# Reading an antibody interface one edit at a time

The target is a polymerase beta nucleotidyltransferase domain-containing protein from Methanomicrobia; the binder is an antibody Fv, with VH and VL each numbered sequentially.

Target: MINIEEKTDLEKIVNAALKEISSVESIYLFGSIAKGEENKKSDYDIAVIVREYPEKDLDKIARIRYSLLRKIKRPLEVLLIGMDDLEYSSPFLYEIYHASRLLYGTDILIRCKNIVENIRPIIAEGNKVGYHV
Starting design: VH: QVQLQQSGPELVKPGASVKISCKASGYTFTVSTMSWVKQRPGEGPEWIGRIFPHDGKISSTGKFKDKATLTADKSSNTAYIHLSSLTSEDSAVYFCAREILVDGGDYWGQGTTLTVSS VL: DIQMTQSPASLSASVGEAVTITCRLSENIDSYVAWYQQKQGKSPQLLVYRNSNLAEGVPSRFSGSGSGTQFSLKINSLQPEDFGTYYCQHEDYDTDTFGGGTKLEIK

This is the structural model for those sequences.
Amino acid sequence: MINIEEKTDLEKIVNAALKEISSVESIYLFGSIAKGEENKKSDYDIAVIVREYPEKDLDKIARIRYSLLRKIKRPLEVLLIGMDDLEYSSPFLYEIYHASRLLYGTDILIRCKNIVENIRPIIAEGNKVGYHV
Amino acid sequence: QVQLQQSGPELVKPGASVKISCKASGYTFTVSTMSWVKQRPGEGPEWIGRIFPHDGKISSTGKFKDKATLTADKSSNTAYIHLSSLTSEDSAVYFCAREILVDGGDYWGQGTTLTVSS
Amino acid sequence: DIQMTQSPASLSASVGEAVTITCRLSENIDSYVAWYQQKQGKSPQLLVYRNSNLAEGVPSRFSGSGSGTQFSLKINSLQPEDFGTYYCQHEDYDTDTFGGGTKLEIK
């Protein structure tokens, strides 16, 4: 369960992302916090789904991270994903489809059900070692 | 405290247009999408559409694409629905609602009654 | 397009009883379902979001469950304030859809 301090941080992150990037469809939290597996060192792992990639996207990501320096309690990782990229199967798509929380916008990942159903984890000796994509 | 305050009731003639407002306070207006819902007397709610106040993008059902226009004014923290070519079928209560992410909060406007009468 | 069938359309029950309301989607899209209560003359009020999470301030006698195409709202030990109309809603990427409603009346 995301606590109140984390909810406040997540709102700051959403606001910072929307100030830098205009064509945002959705923003998701993923990774350990979304899974409920976080520890004190866990990052905020944020996926920003864009309708079209912005110019100078790496600079914009850097400005988002810099604007929040010392203003949030955990390190911030930001990933930009184009809506067109959601049409392709990948291990990353499998992970965020199954373990993410919507922070802003529409739940665009619902559209990925058929693609993700064709991705299978590779299990060896009880452990995941890869994916059949 | 999150609050959505809608404009007052409207009585209009068929063929006219109306603009209903929804003023948001208690949160950063642009960090949530806003939806609009129509409810005729004795019927269930009907989702009209959603606006992204950040960039003005809208999504709406096909039924409402030519009937309703959604806008947002970031400087006044206000969302609007503009209804055109009104008929008696448009008589309803119209609600705005903040679409909620992780905190489980429930934030609706008080509703705006629109009466279209000849 | 996703059809939502909510049942029963109406239900009579006494204070203290338990009731269950169901909502069926026409196809499994792994969507979330929300549940709302509406009193006459008021806006809908969120009870449950994302299938099973209670909204802030909602009593624990309410519970949501379900997955795939079948979703339920259960109310244990009905209270006088629980009478009204209940709606399910599924959240899709582009559009959201409400069910037809269940009117819960005092017996």
């Amino acid at each position: 369960m995301i606590n109140i301090e984390e909810k406040t941080d997540l709102e700051k992150i959403v606001n910072a992302a929307l100030k830098e990037i205009s064509s945002v469809e959705s923003i998701y939290l993923f990774g350990s916090i979304a899974k409920g597996e976080e520890n004190k060192k866990s990052d905020y792992d944020i996926a920003v789904i864009v309708r079209e990639y912005p110019e100078k996207d790496l600079d914009k990501i850097a400005r988002i991270r810099y604007s929040l320096l010392r203003k949030i309690k955990r390190p911030l990782e930001v990933l930009l994903i184009g809506m067109d990229d959601l049409e392709y199967s990948s291990p990353f798509l499998y992970e965020i489809y199954h373990a993410s929380r919507l922070l802003y916008g529409t739940d665009i990942l619902i559209r990925c059900k058929n693609i993700v159903e064709n991705i299978r984890p590779i299990i060896a000796e009880g452990n995941k070692v890869g994916y059949h994509v | 405290q999150v609050q959505l305050q809608q404009s007052g009731p409207e009585l209009v003639k068929p063929g006219a247009s109306v603009k209903i407002s929804c003023k948001a306070s208690g949160y950063t207006f642009t960090v949530s999408t806003m939806s609009w819902v129509k409810q005729r007397p004795g019927e269930g709610p009907e989702w009209i559409g959603r606006i992204f106040p950040h960039d003005g993008k809208i999504s709406s059902t096909g039924k409402f694409k030519d009937k309703a226009t959604l806008t947002a004014d970031k400087s006044s923290n206000t969302a609007y629905i503009h209804l055109s070519s009104l008929t008696s079928e448009d008589s309803a209560v119209y609600f705005c609602a903040r679409e909620i992410l992780v905190d489980g909060g429930d934030y609706w406007g008080q509703g705006t009654t629109l009466t279209v009468s000849s | 397009d996703i059809q939502m069938t909510q049942s029963p359309a109406s239900l009579s029950a006494s204070v203290g009883e338990a009731v269950t309301i169901t909502c069926r989607l026409s196809e499994n899209i792994d969507s979330y379902v929300a549940w709302y209560q509406q009193k006459q003359g008021k806006s809908p009020q969120l009870l449950v979001y994302r299938n099973s999470n209670l909204a802030e301030g909602v009593p624990s006698r309410f519970s949501g469950s379900g997955s795939g195409t079948q979703f339920s709202l259960k109310i244990n030990s009905l209270q006088p304030e629980d009478f009204g109309t209940y709606y399910c809603q599924h959240e899709d990427y582009d559009t959201d859809t409400f069910g037809g409603g269940t009117k819960l009346e005092i017996k």

The structures and binding effects below are computed, not measured; however plausible they look, they are only predictions.

## Round 1

The first edits are T to N at VH position 33 (CDR-H1) and V to I at VH position 102 (CDR-H3). T33 rests against target Y104, and V102 against target L103. Give me a call on the pair: keep, cut, or indifferent?

Result: Indifferent; predicted binding is flat. I102 reaches further than valine did, touching K7, L10, E11 and L103, and its backbone hydrogen-bonds to R101. N33 only grazes Y104 and G105, while VH R50, F52 and K57 each lose a contact. Gains and losses may roughly cancel. The starting design remains the running best.

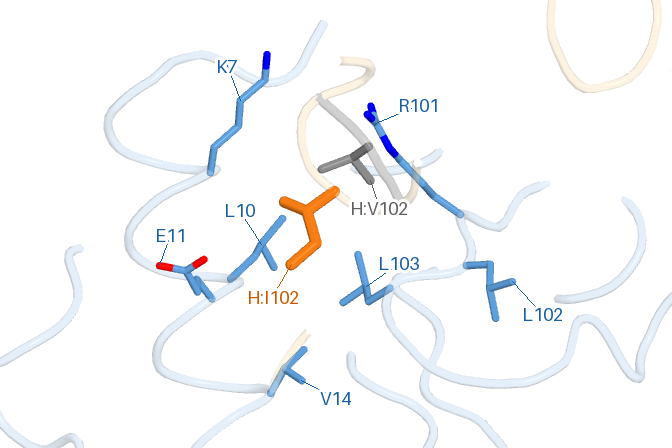
Close-up of V to I at VH position 102, with the old side chain gray, the new one orange and target residues blue, including K7, L10, E11 and L103. Throughout, dashed lines are the polar contacts of just the one model drawn; the text counts only contacts that most of the models share.

## Round 2

Next is T to Y at VL position 95, in CDR-L3. T95 has no steady contact with the target. Does a large aromatic here improve binding, or is it a liability?

Result: Neither; it's predicted to be neutral. Y95 finds no steady target contact either, so the ring probably has nothing to work on. The running best is unchanged.

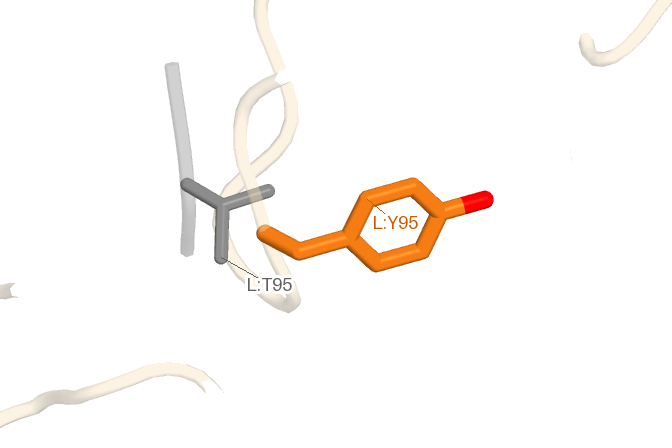
Close-up of T to Y at VL position 95, where no target residue is close enough to be drawn.

## Round 3

Evaluate the effect of N to D at VL position 53 on the affinity of the binder for the target. N53 is in CDR-L2 and makes no steady target contact. The edit keeps the size similar but adds a negative charge.

Result: Predicted affinity increases. D53 still touches nothing on the target, and the one recorded shift, VL R50 coming close to the like-charged target R101, would not be expected to help. The contacts leave this gain unexplained. The edit is carried forward into a new running best.

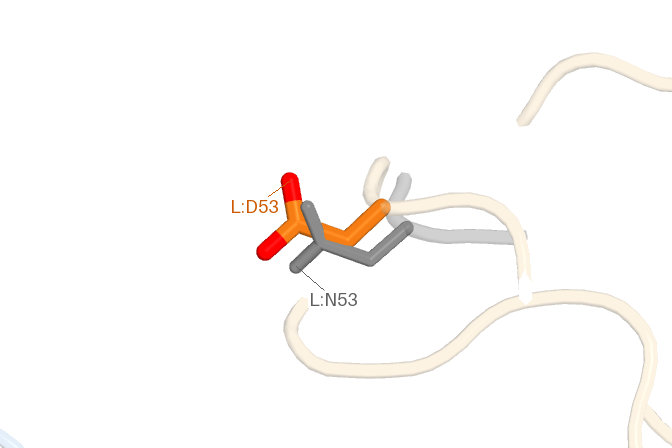
Close-up of N to D at VL position 53, where no target residue is close enough to be drawn.

## Round 4

Two edits come together: R to F at VH position 50 (CDR-H2) and E to Q at VL position 91 (CDR-L3). VH R50 rests against target T106; E91 makes slight contact with D107 and I110. Would ordering this pair give me a better binder than I have now?

Result: No, a much worse binder is predicted. The model no longer settles on a convincing placement, so there are no new contacts to read. Both edits remove a charge, which may matter, but the pair cannot say which one does the damage. The running best stands.

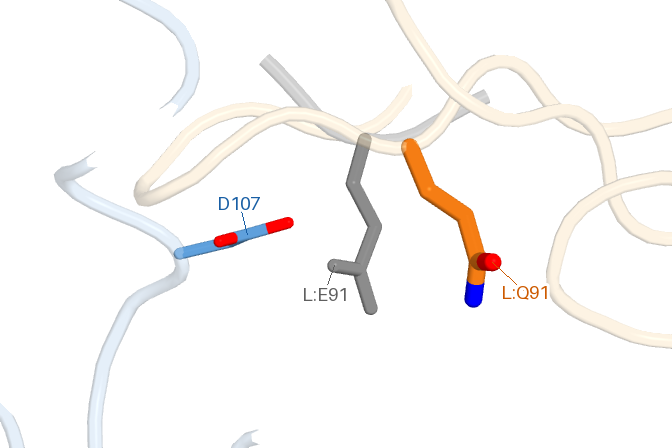
Close-up of E to Q at VL position 91, laid onto the earlier design's pose, with target D107 drawn.

## Round 5

This round pairs K to E at VH position 57 (CDR-H2) with V to I at VH position 102. K57 forms a salt bridge with target E25 and lies along R51. V102 rests against L103, and its backbone hydrogen-bonds to R101. Keep, cut, or indifferent?

Result: Cut; predicted binding worsens badly, and the complex loses its confident placement. E57 would set a negative charge against E25, a likely source of trouble. V102I was part of a flat result in round 1, which makes it the lesser suspect, though not a cleared one. The running best stands.

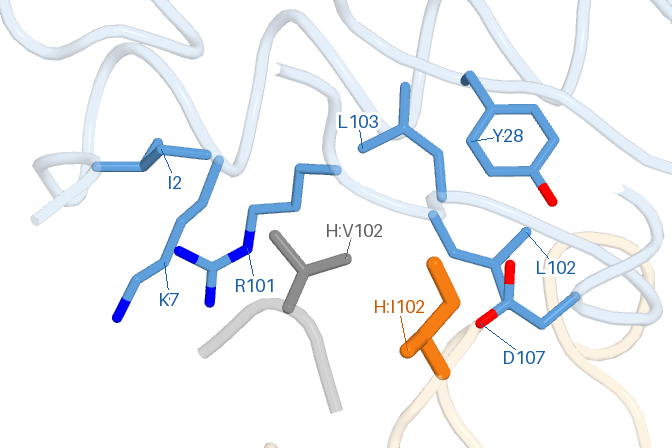
Close-up of V to I at VH position 102, laid onto the earlier design's pose, with target residues including K7, R101 and L103.

## Round 6

Now F to R at VH position 52, in CDR-H2. F52 lies against target E25, Y104 and T106. Does swapping the ring for a long, charged chain improve binding, or is it a liability?

Result: It's a predicted liability. R52 hydrogen-bonds to the backbone of V24 and to Y104, but it also sits near the like-charged R51. Elsewhere, VH D103 gains a salt bridge with K7, yet VH T33, R50 and H54 each lose a contact. The new polar bonds apparently do not repay the lost aromatic surface. The edit is dropped.

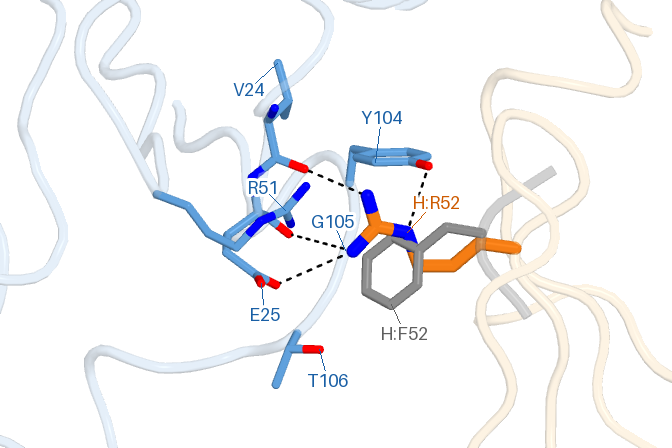
Close-up of F to R at VH position 52, with target residues including V24, E25, R51 and Y104.

## Round 7

Evaluate the effect of F to L at the same VH position 52 on affinity. The starting point is again F52 against E25, Y104 and T106, but this replacement stays greasy.

Result: Predicted affinity decreases. L52 keeps Y104 and picks up G105, but loses E25 and T106. VH T33, R50 and H54 again each give up a contact. Leucine is smaller and has no ring, so hydrophobicity alone seems insufficient here. The running best stands.

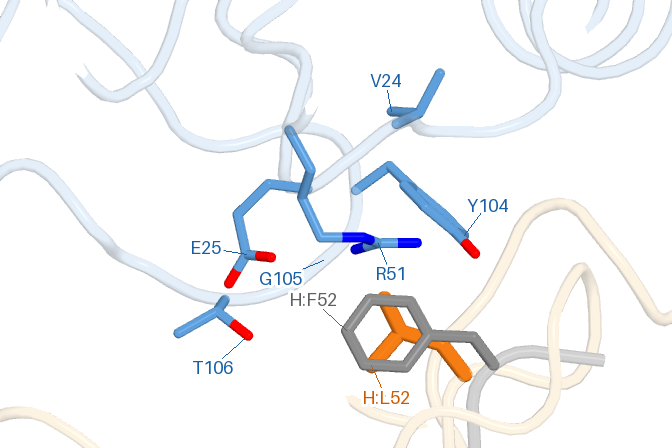
Close-up of F to L at VH position 52, with target residues including E25, Y104, G105 and T106.

## Round 8

F to R at VH position 52 returns, joined by H to F at VH position 54, also in CDR-H2. H54 rests against target L18 and V24. Would ordering this pair give me a better binder than I have now?

Result: No, a much worse binder is predicted. F54 touches L18 and K19 but loses V24, the whole pose shifts, and the salt bridge between VH D55 and R51 disappears. F52R alone was already worse; the larger drop suggests that H54F adds harm, perhaps because phenylalanine lacks histidine's polar ring. Both edits are dropped.

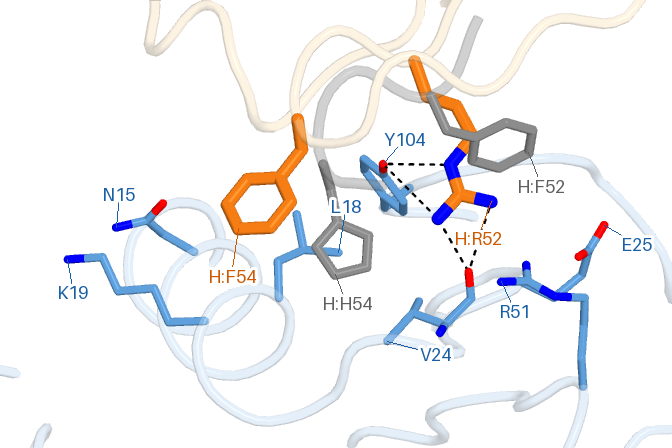
Close-up of F to R at VH position 52 and H to F at VH position 54, with target residues including L18, K19, V24 and Y104.

## Round 9

Give me a call on S to D at VH position 32, in CDR-H1: keep, cut, or indifferent? S32 makes only slight contact with target Y104.

Result: Cut; predicted binding worsens sharply, with no confident placement left. S32's light contact does not explain so large a drop. One possibility is that the new negative charge is unwelcome in a loop whose neighbor, V31, lies against target E11. The running best stands.

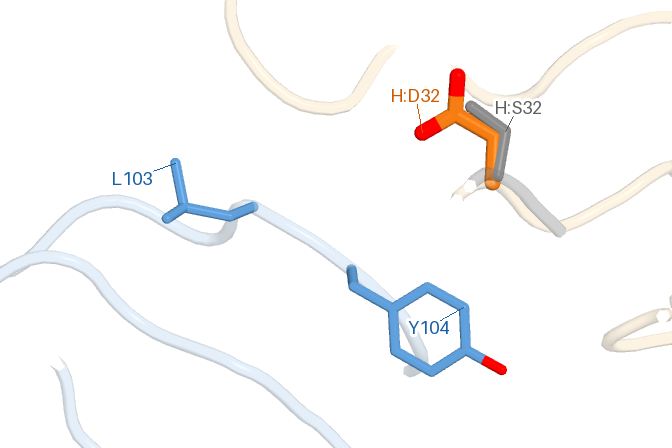
Close-up of S to D at VH position 32, laid onto the earlier design's pose, with target L103 and Y104 drawn.

## Round 10

The next pair is T to I at VH position 28 (CDR-H1) and V to G at VH position 102 (CDR-H3). T28 just reaches target N15; V102 rests against L103 and bonds to R101 through its backbone. Does the pair improve binding, or is it a liability?

Result: It improves predicted binding. I28 now covers E11 and N15, with a backbone hydrogen bond to E11. G102 gives up its side chain but pairs backbone to backbone with L102. VH I100 gains E11 and L101 gains K7, while T33, R50 and F52 lose contacts. Isoleucine's larger greasy surface may help, but the pair shares the credit. Both edits are carried forward.

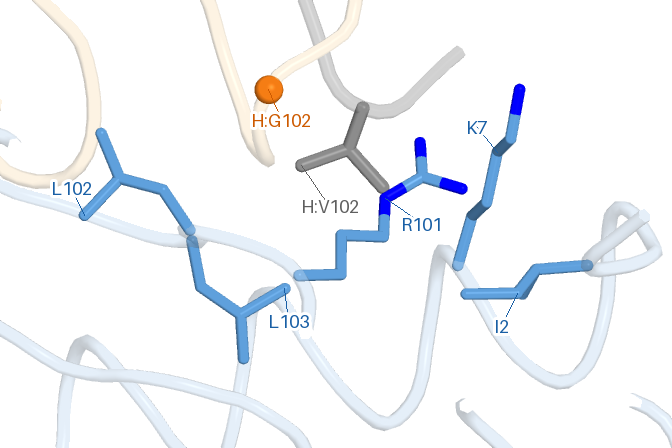
Close-up of V to G at VH position 102, with target residues including K7, R101, L102 and L103.

## Round 11

Evaluate the effect of V to D at VH position 31 on affinity. V31, in CDR-H1, nestles against target E11, V14 and N15.

Result: Predicted affinity decreases greatly, and no confident placement survives. Aspartate would trade a greasy contact with V14 for a negative charge beside E11, a plausible cause. The running best stands.

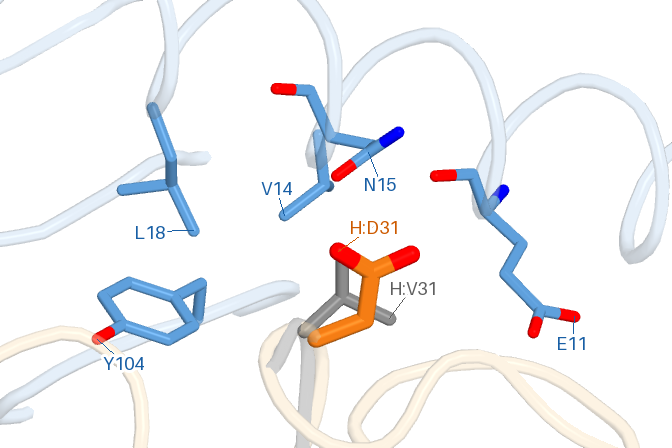
Close-up of V to D at VH position 31, laid onto the earlier design's pose, with target residues including E11, V14 and N15.

## Round 12

Two edits again: K to R at VH position 57 and D to G at VL position 92 (CDR-L3). K57 holds a salt bridge with target E25 and a hydrogen bond to T106. D92 has no steady target contact. Would ordering this pair give me a better binder than I have now?

Result: Yes, a better binder is predicted. R57 keeps the salt bridge, lies against E25 and hydrogen-bonds to its backbone, despite sitting near R51. G92 just reaches I110, which VL I29 now also covers. Arginine's extra capacity for hydrogen bonds fits the gain, but D92G is not ruled out as a contributor. Both edits are carried forward.

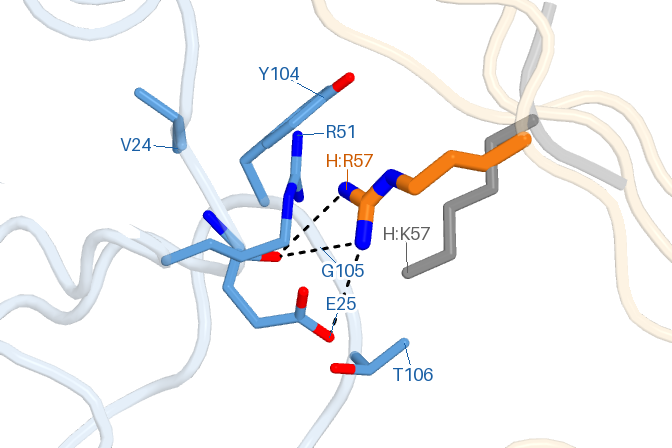
Close-up of K to R at VH position 57, with target residues including E25, R51 and T106.

## Round 13

Consider D to I at VH position 55 (CDR-H2) with L to E at VH position 101 (CDR-H3). D55 lightly touches target V24, R51 and Y104. L101 is buried against K7, L10, E11 and L103, with backbone hydrogen bonds to R101 and L103. Keep, cut, or indifferent?

Result: Cut; predicted binding worsens severely and the placement is lost. E101 would put a charge where leucine met L10 and L103, a likely problem, but D55I may share the blame. The running best stands.

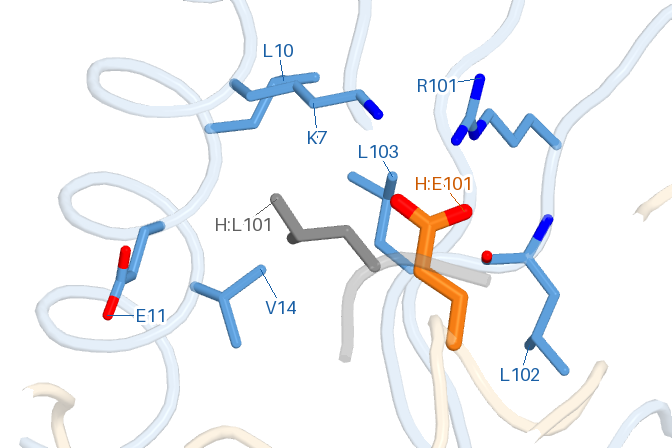
Close-up of L to E at VH position 101, laid onto the earlier design's pose, with target residues including K7, L10, E11 and L103.

## Round 14

H to R at VH position 54 comes with R to D at VL position 50 (CDR-L2). H54 rests against target L18, and its side chain hydrogen-bonds to L18's backbone. VL R50 lies along R101 despite the like charge. Does the pair improve binding, or is it a liability?

Result: It's a predicted liability, and a large one. R54 still touches L18 but loses the hydrogen bond; D50 only grazes R101, and VH R57 no longer lies against E25. An opposite charge facing R101 does not rescue the pair, perhaps because aspartate is too short to keep VL R50's contact. The two effects cannot be separated, and both edits are dropped.

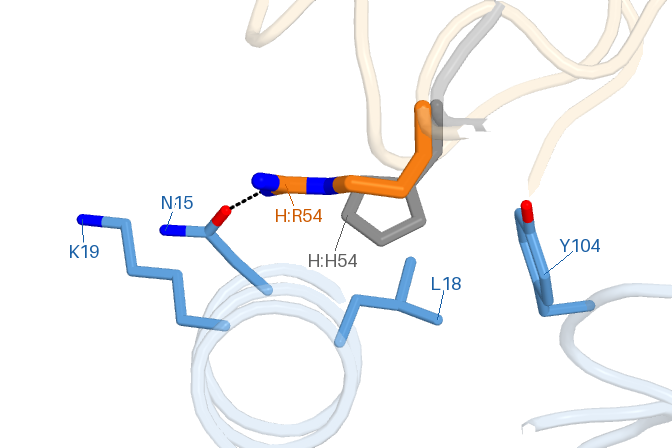
Close-up of H to R at VH position 54, with target residues including L18, K19 and Y104.

## What this target wants from a binder

The overall best is the round 12 design, carrying VH T28I, K57R and V102G with VL N53D and D92G. It is predicted to bind far better than the start.

Final design: VH: QVQLQQSGPELVKPGASVKISCKASGYIFTVSTMSWVKQRPGEGPEWIGRIFPHDGRISSTGKFKDKATLTADKSSNTAYIHLSSLTSEDSAVYFCAREILGDGGDYWGQGTTLTVSS VL: DIQMTQSPASLSASVGEAVTITCRLSENIDSYVAWYQQKQGKSPQLLVYRNSDLAEGVPSRFSGSGSGTQFSLKINSLQPEDFGTYYCQHEGYDTDTFGGGTKLEIK

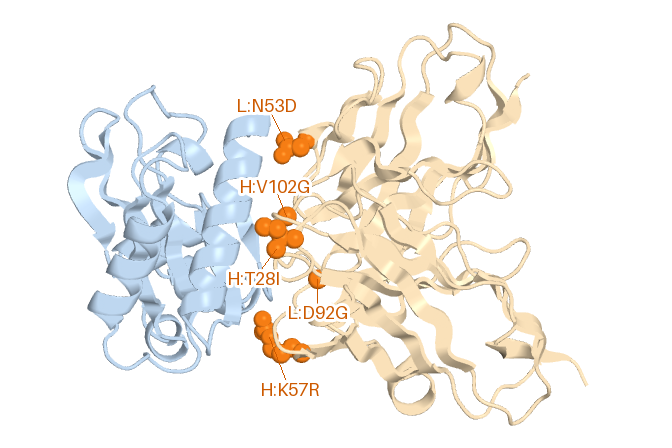
The whole final complex, target pale blue and binder pale orange, with the side chains that differ from the start as orange spheres.

The predictions favor a VH-led interface. In CDR-H1, they favor greasy side chains at 28 and 31 against target E11, V14 and N15, and no acid at 31 or 32. In CDR-H2, position 52 wants an aromatic ring by Y104: both arginine and leucine do worse. Histidine suits 54, beside L18, though its replacements were tried only alongside other edits. Position 57 wants a positive charge facing E25, with arginine the favored choice.

In CDR-H3, leucine at 101 fills the greasy patch around L10 and L103, while 102 can work through its backbone alone. VH D103 forms salt bridges with K7 and R101, so its acid is worth keeping, though it was never varied.

On VL, D30 pairs with K113, and Y93 spans D107 to R111; neither was varied. Aspartate at 53 helps for reasons the contacts don't show, and 95 seems indifferent. Above all, avoid placing acids near E11 or E25, and be wary of trading away a contact that several neighbors depend on.